User: The target is the phage tail assembly chaperone protein (E, or 41 or 14) from Aureimonas phyllosphaerae: MRIDFTRTLQSINGVPLALEVNEDGTVKTPATLGSVATTAVMAPRVVNGETQAASGPEALRALSLSLRIYEATEPLEITAEDVVYLKERIAEHWTLPIVVGRAWQMLEGA

The starting binder is an antibody Fv: VH: QVQLVQSGAEVKKPGASVKVSCKASGYTFTGYDMHWVRQAPGQGLEWIGKIDPGNGETHFNQKFEDRATLTVDRSTSTVYMELSSLRSEDTAVYYCAKIGLLEPGYWGQGTTVTVSS VL: DIQMTQSPSSLSASVGDRVTITCRTSGNKNTVIAWYQQKPGKAPKLLIYNTDELEDAVPSRFSGSGSGTDYTLTISSLQPEDFATYYCQHYGSKSITFGGGTKVEIK

The predicted pose of the binder on its target:
Amino acid sequence: MRIDFTRTLQSINGVPLALEVNEDGTVKTPATLGSVATTAVMAPRVVNGETQAASGPEALRALSLSLRIYEATEPLEITAEDVVYLKERIAEHWTLPIVVGRAWQMLEGA
Amino acid sequence: QVQLVQSGAEVKKPGASVKVSCKASGYTFTGYDMHWVRQAPGQGLEWIGKIDPGNGETHFNQKFEDRATLTVDRSTSTVYMELSSLRSEDTAVYYCAKIGLLEPGYWGQGTTVTVSS
Amino acid sequence: DIQMTQSPSSLSASVGDRVTITCRTSGNKNTVIAWYQQKPGKAPKLLIYNTDELEDAVPSRFSGSGSGTDYTLTISSLQPEDFATYYCQHYGSKSITFGGGTKVEIK
Repeated sequence: MRIDFTRTLQSINGVPLALEVNEDGTVKTPATLGSVATTAVMAPRVVNGETQAASGPEALRALSLSLRIYEATEPLEITAEDVVYLKERIAEHWTLPIVVGRAWQMLEGA
Repeated sequence: QVQLVQSGAEVKKPGASVKVSCKASGYTFTGYDMHWVRQAPGQGLEWIGKIDPGNGETHFNQKFEDRATLTVDRSTSTVYMELSSLRSEDTAVYYCAKIGLLEPGYWGQGTTVTVSS
Repeated sequence: DIQMTQSPSSLSASVGDRVTITCRTSGNKNTVIAWYQQKPGKAPKLLIYNTDELEDAVPSRFSGSGSGTDYTLTISSLQPEDFATYYCQHYGSKSITFGGGTKVEIK
């Protein structure tokens, strides 16, 4: 499945979601599928209020996938298993419905 | 569940200092800035400053820069706000808040600080 | 420093009225705005983030809009639970700024 991780996440009205702003409040870094996904998979998991250490295999998976996403400038071929993994980690890390919903929509080919 | 639990009310004399704690739970403490905001009786919201719990970096409203100190204890996931040289106009409710970009906004319950002779 | 001019400072309205609150930034560029509701004795509650996104569980009668220096919060049909004080907030990389507040009172 080919996914474009450079796509920006937008509000319902098409305003880009801001990941970072400049001091004057203008958008420095819009949120992209890639930035939202890599932030989620590289973040520590929190279970019952406690940060959990990643296993070696999971850390390797998260890093390998993040590097491919970070380096991609064109749509990236990823497996269905990796799509499921990204969707799960995004929903675990991000709390706002607009972030999770837009990212899931893009990962499902919309 | 994100929770921010603050220390109890304080009564202080002019010239003293106050230190308010804010214990965070339910998220990765070092991944997000913690803000401090106050509200004097009948007044609006006034931003005091913020701290990055990961590296200790702070930024302040210029009004408070000389009197406010923000610190963290990572082992207890707690942020502290200290305000020195208190005056009667510092009487307010003080809030810690997790209110960054793309966040749903979480506030502590508030700590009333009363400064009177 | 970015200044936030919020207007009106207070207003009186009846249940069912359409209410509009305005926030003007001192800059001349598009910015990112949040809107909060606060009831007496309570911490502020986020209503709108990223200028026009409703926080989860916020009723759809609330909406945010704006660009450049002018931003609005609209309540399409005021309800009894909407009588409160409303604040806009500007984000900077190092600081944030709140508007002066708008108290919405029952007529």

Where does it sit on the target?

Expert: All structures and binding changes here are computed predictions, unconfirmed by measurement. Numbering runs sequentially along each chain, without an antibody scheme.

The site is mostly loops. One part spans target S11 to T26, including the hydrophobic L17, A18, L19 and V21 and the acidic E23 and D24. Another includes target W94, L96 and I98. Heavy-chain L102 in CDR-H3 bridges the two, while light-chain CDR-L2 and CDR-L3 supply most of the hydrogen bonds.

User: How would you characterise the impact of light-chain Y91D on the bound state?

Expert: The bound state is predicted to be essentially unaltered. Tyrosine and aspartate at this CDR-L3 position both just graze target V21, N22 and G25, so the ring appears dispensable. The starting design remains the current lead.

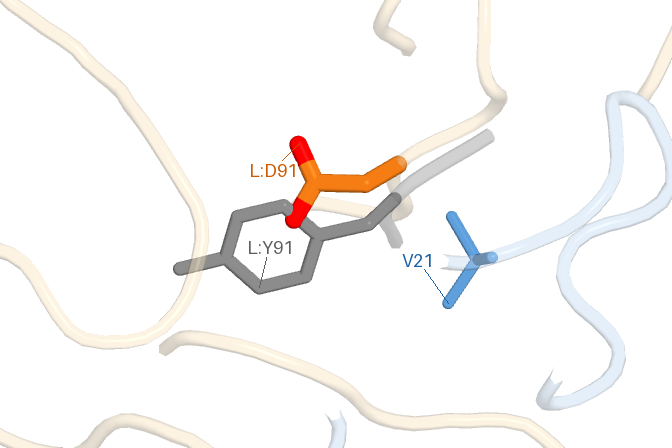
Light-chain Y91D beside target V21, with the old side chain gray, the new one orange and the target blue. Only one of the repeated predictions is pictured each time, with dashes for its possible hydrogen bonds; the text counts only contacts that most of the models share.

User: Would you expect heavy-chain Y27R with L102G to destabilise the complex?

Expert: Yes, it is likely to be greatly destabilised, and no reliable binding pose emerges. Heavy-chain Y27 in CDR-H1 only brushes target V46, but heavy-chain L102 nestles against target L17, A18, L19 and W94. Glycine has no side chain to cover that hydrophobic patch, which is the likelier cause, though the substitutions are not separated.

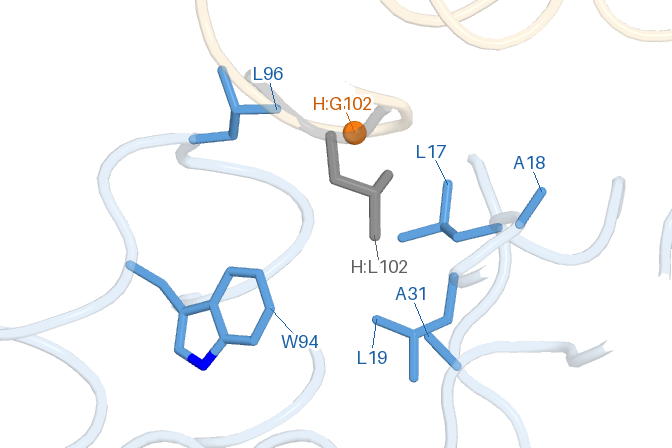
Heavy-chain L102G laid onto the earlier pose, near target L17, A18, L19 and W94.

User: Is heavy-chain E103D favourable or unfavourable for binding?

Expert: Neither; it is predicted to be neutral. This CDR-H3 side chain shortens but keeps its charge, and either acid only skims target L96. The lead is unchanged.

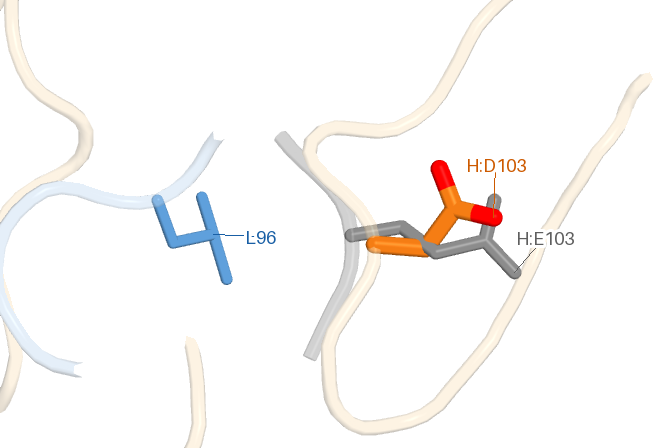
Heavy-chain E103D beside target L96.

User: Classify binding with light-chain S95R as increased, decreased or unchanged.

Expert: Predicted binding is decreased. The CDR-L3 serine hydrogen-bonds to target E23, whereas arginine finds no lasting contact. Nearby light-chain S93 also loses some of its bonds to that glutamate. A positive charge might seem suited to an acidic loop, but the small hydroxyl probably fits where a long side chain cannot.

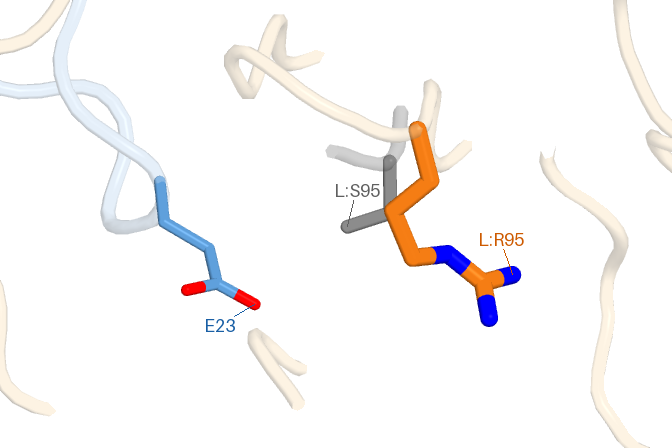
Light-chain S95R beside target E23.

User: Is the heavy-chain Y27A and Y32E variant an improvement or a regression over the current lead?

Expert: Neither; it is predicted to perform on par and is not kept. In heavy-chain CDR-H1, A27 grazes target V46 as the tyrosine does, and E32 gives up only a faint contact with target H93. Neither ring seems to contribute much.

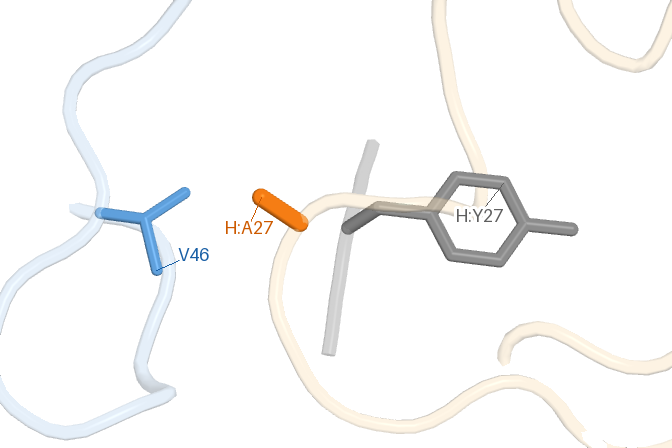
Heavy-chain Y27A beside target V46.

User: Does heavy-chain L102Y with light-chain S93R make a stronger binder than the current lead, or a weaker one?

Expert: A much weaker one in the predictions, with no dependable pose. The leucine fits the hydrophobic patch around target L19 and W94, and the CDR-L3 serine hydrogen-bonds to target N22 and E23. Both replacements are bulkier and could crowd these spots, so either or both may be responsible.

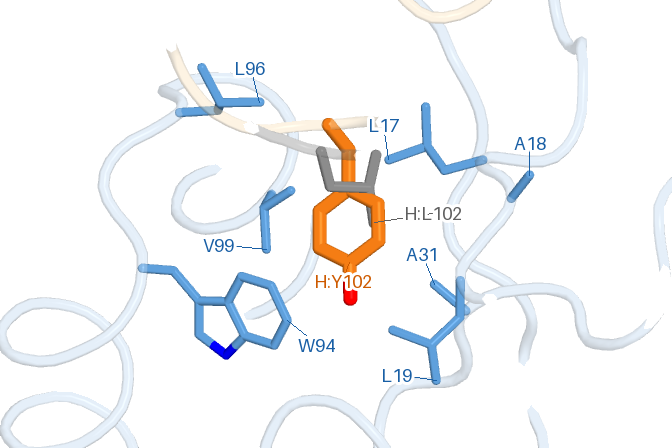
Heavy-chain L102Y laid onto the earlier pose, near target L17, A18, L19 and W94.

User: What do light-chain Y49T and S93Q do to the bound state?

Expert: They are predicted to destabilise it. The framework tyrosine rests against target L96 and I98, while threonine scarcely reaches L96. Glutamine keeps the serine's main-chain bonds to target N22 and E23 but loses its side-chain bonds to E23. Light-chain N50 also loses its bonds to the backbone of target P16 and A18. Any of these losses could contribute.

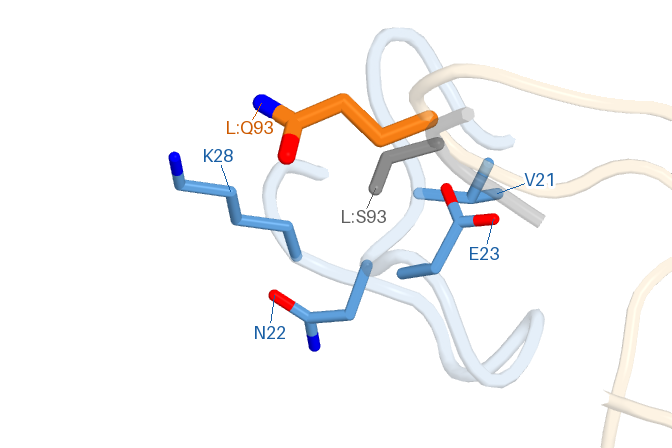
Light-chain S93Q near target V21, N22 and E23.

User: Would you expect heavy-chain L101F with light-chain N50V to destabilise the complex?

Expert: Yes, severe destabilisation is predicted, and the variant cannot be placed with confidence. The CDR-H3 leucine lies against target E20 and V21, and the CDR-L2 asparagine bonds to the backbone of target P16 and A18. Valine's side chain cannot make those bonds, and phenylalanine may be too large, but their separate effects are unknown.

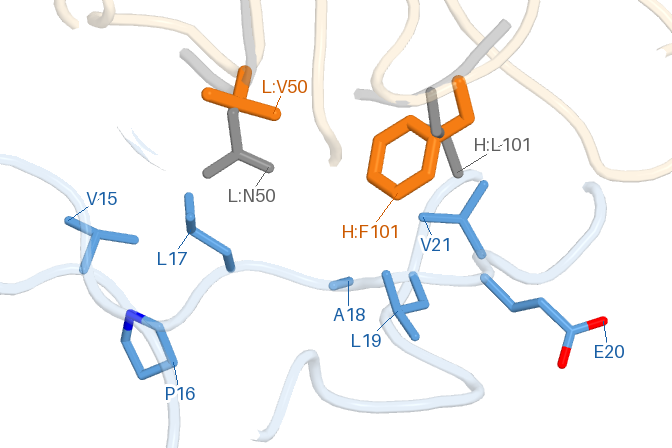
Heavy-chain L101F and light-chain N50V along target V15 to V21.

User: State whether heavy-chain Y27F with T28K is favourable or unfavourable.

Expert: It is predicted to be strongly unfavourable, leaving no trustworthy pose. In CDR-H1, the tyrosine only brushes target V46, and the threonine skims target P44, V46 and T51. Such light contacts do not explain so large a drop. Since heavy-chain position 27 tolerates alanine in an earlier variant, the lysine is the likelier suspect.

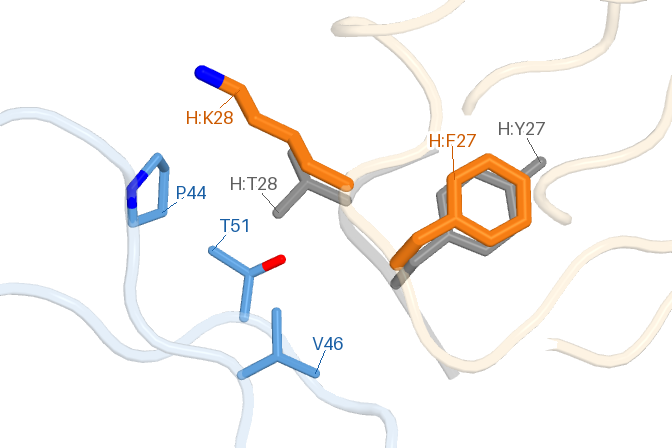
Heavy-chain Y27F and T28K laid onto the earlier pose, near target P44, V46 and T51.

User: Is binding increased, decreased or unchanged by light-chain D52I with Y91N?

Expert: Computed binding is about unchanged, so the lead stays. The CDR-L2 aspartate hydrogen-bonds to target S11 and N13, while isoleucine leans on target N13 and V15, so packing may compensate for the lost bonds. Light-chain N91, like the tyrosine, hardly engages the target.

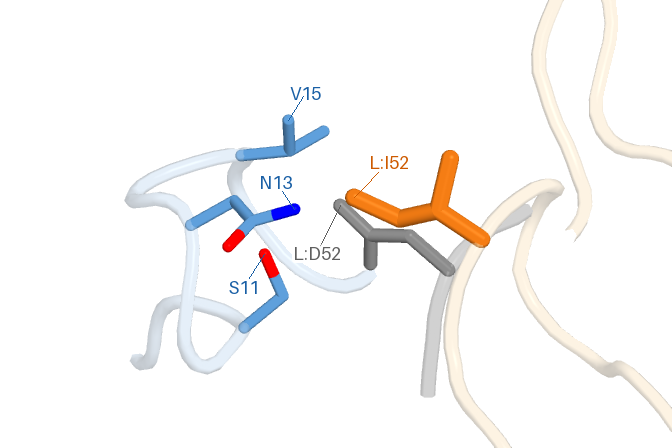
Light-chain D52I near target S11, N13 and V15.

User: Is heavy-chain T28N with light-chain S95P an improvement or a regression?

Expert: A predicted regression, with a pose too uncertain to show new contacts. The threonine is peripheral, whereas proline removes the hydroxyl that bonds to target E23 and constrains the CDR-L3 backbone. Losing that hydroxyl would fit the light-chain S95R result, although the asparagine may also contribute.

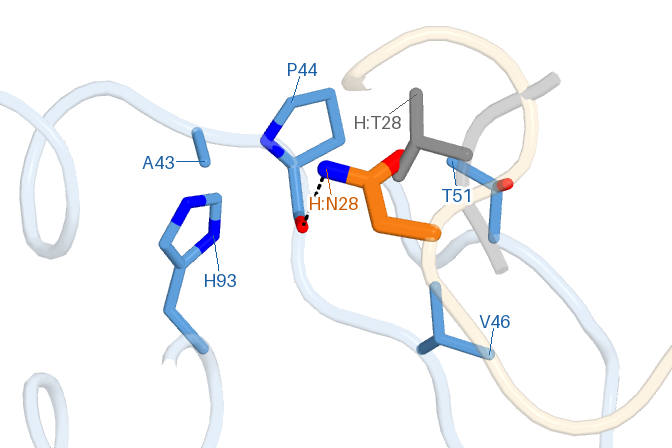
Heavy-chain T28N near target P44, V46 and T51.

User: Which better describes heavy-chain T28D: a stronger binder than the current lead, or a weaker one?

Expert: A stronger binder, as modelled, and it becomes the current lead. Where threonine only skims target P44, V46 and T51, aspartate settles against P44. The variants with lysine or asparagine here fare worse, hinting that negative charge helps. However, both carry a second substitution, and the aspartate shows no salt bridge.

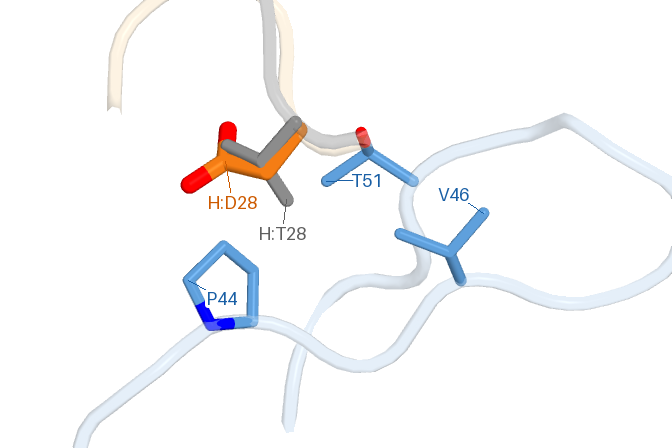
Heavy-chain T28D near target P44, V46 and T51.

User: How do light-chain N30S and Y49F affect the bound state?

Expert: They are predicted to stabilise it, and both join the lead. Phenylalanine keeps the tyrosine's packing against target L96 and I98. Together with the poorer threonine variant, this suggests that the hydrophobic surface suits a ring and has no need of the hydroxyl. In CDR-L1, serine and asparagine alike just graze target G25 and T26. Elsewhere, light-chain D56 gains contact with target P97, and heavy-chain L102 with target W94. Neither substitution can be credited alone.

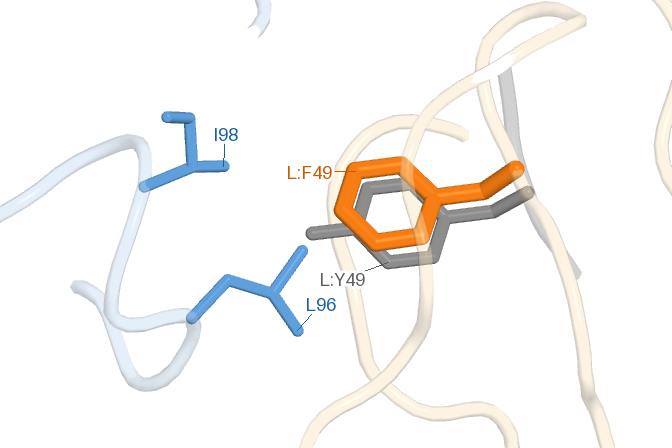
Light-chain Y49F beside target L96 and I98.

User: Would you expect heavy-chain P104R with light-chain T31V to destabilise the complex?

Expert: No, the complex is likely stabilised, and both are carried forward. The CDR-H3 proline rests against target T95 and L96; arginine keeps the L96 contact and donates a hydrogen bond to the T95 backbone. In CDR-L1, valine sits against target G25 as threonine does. Light-chain K94 gains a salt bridge to target E23, while light-chain S93 and K94 lose some hydrogen bonds to it. The new polar contacts plausibly help, but the two substitutions are not separated.

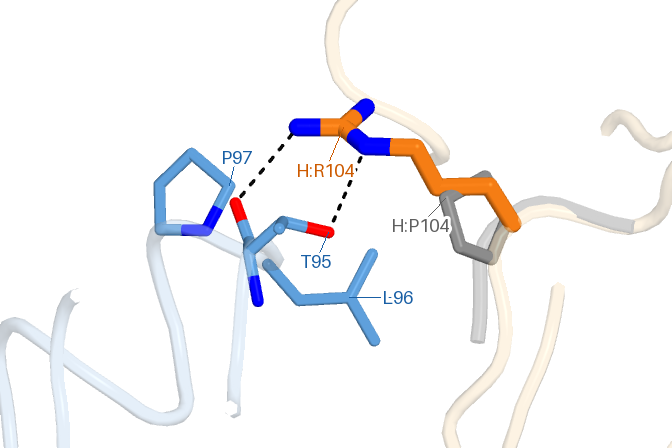
Heavy-chain P104R near target T95, L96 and P97.

User: Is light-chain H90K favourable or unfavourable?

Expert: Neither; it looks neutral in the predictions and is not adopted. The CDR-L3 histidine bonds to the backbone of target D24 and touches G25. Lysine bonds to the backbone of target E23 instead and lies against D24 and G25. Neighbouring light-chain residues regain bonds to target E23 but lose one to N22, so the changes appear to cancel.

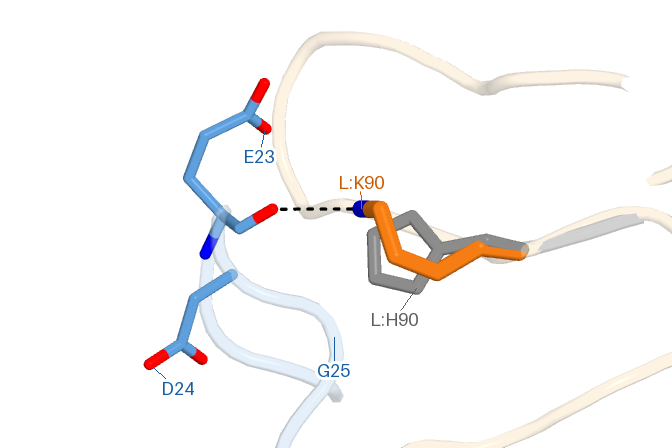
Light-chain H90K near target E23, D24 and G25.

User: Classify binding with light-chain V32L and G92L as increased, decreased or unchanged.

Expert: Predicted binding is sharply decreased. The CDR-L1 valine sits against target V21, which the longer leucine only brushes. In CDR-L3, the glycine lightly borders target V21, N22, E23 and G25, and its replacement presses on target D24. Light-chain N50 and H90 lose their bonds to the backbone of target A18 and D24, respectively, and heavy-chain L102 loses contact with target L19. Extra bulk at either position may push the surfaces out of register.

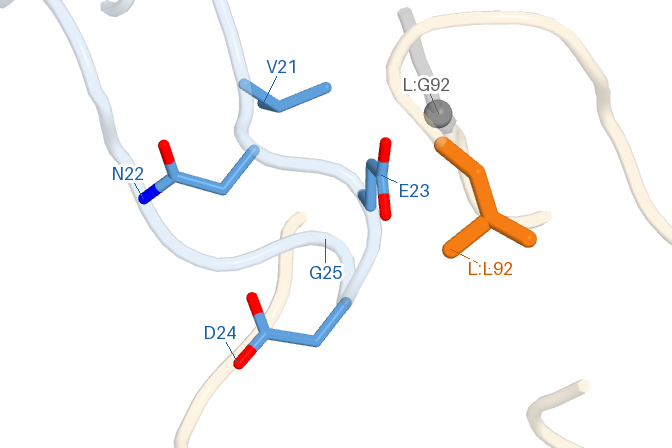
Light-chain G92L along target V21 to G25.

User: Which design is best overall?

Expert: The one combining heavy-chain T28D and P104R with light-chain N30S, T31V and Y49F. It is predicted to bind far better than the starting design, with a confidently modelled interface. Its sequence is: VH: QVQLVQSGAEVKKPGASVKVSCKASGYDFTGYDMHWVRQAPGQGLEWIGKIDPGNGETHFNQKFEDRATLTVDRSTSTVYMELSSLRSEDTAVYYCAKIGLLERGYWGQGTTVTVSS VL: DIQMTQSPSSLSASVGDRVTITCRTSGNKSVVIAWYQQKPGKAPKLLIFNTDELEDAVPSRFSGSGSGTDYTLTISSLQPEDFATYYCQHYGSKSITFGGGTKVEIK

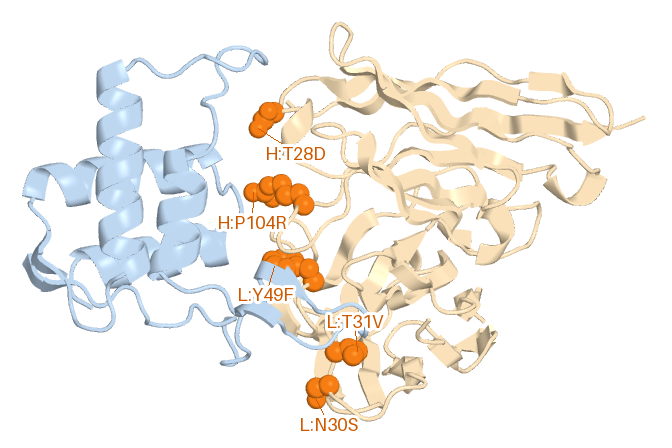
The final complex, with the target pale blue, the binder pale orange and side chains that differ from the start as orange spheres.

User: What does this target want from a binder?

Expert: The predictions favour a closely fitted hydrophobic centre: heavy-chain L102 against target L17, A18, L19 and W94, heavy-chain L101 and light-chain V32 against target V21, and an aromatic ring at light-chain 49 over target L96 and I98.

Around it, they favour compact polar side chains, with light-chain N50 bonding to the target backbone and serines at light-chain 93 and 95 beside the target's E23 loop, where light-chain K94 forms a salt bridge. They also favour aspartate at heavy-chain 28 near target P44 and, alongside light-chain V31, arginine at heavy-chain 104 reaching the backbone of target T95.

Light-chain 52, 90 and 91 and heavy-chain 32 and 103 tolerate the substitutions tried. The predictions argue against arginine at light-chain 95. With less certainty, because the evidence comes from paired substitutions, they also disfavour greatly shrinking or enlarging heavy-chain L102, removing the amide of light-chain N50, placing lysine at heavy-chain 28 or proline at light-chain 95, and adding bulk at heavy-chain 101 or light-chain 32, 92 and 93.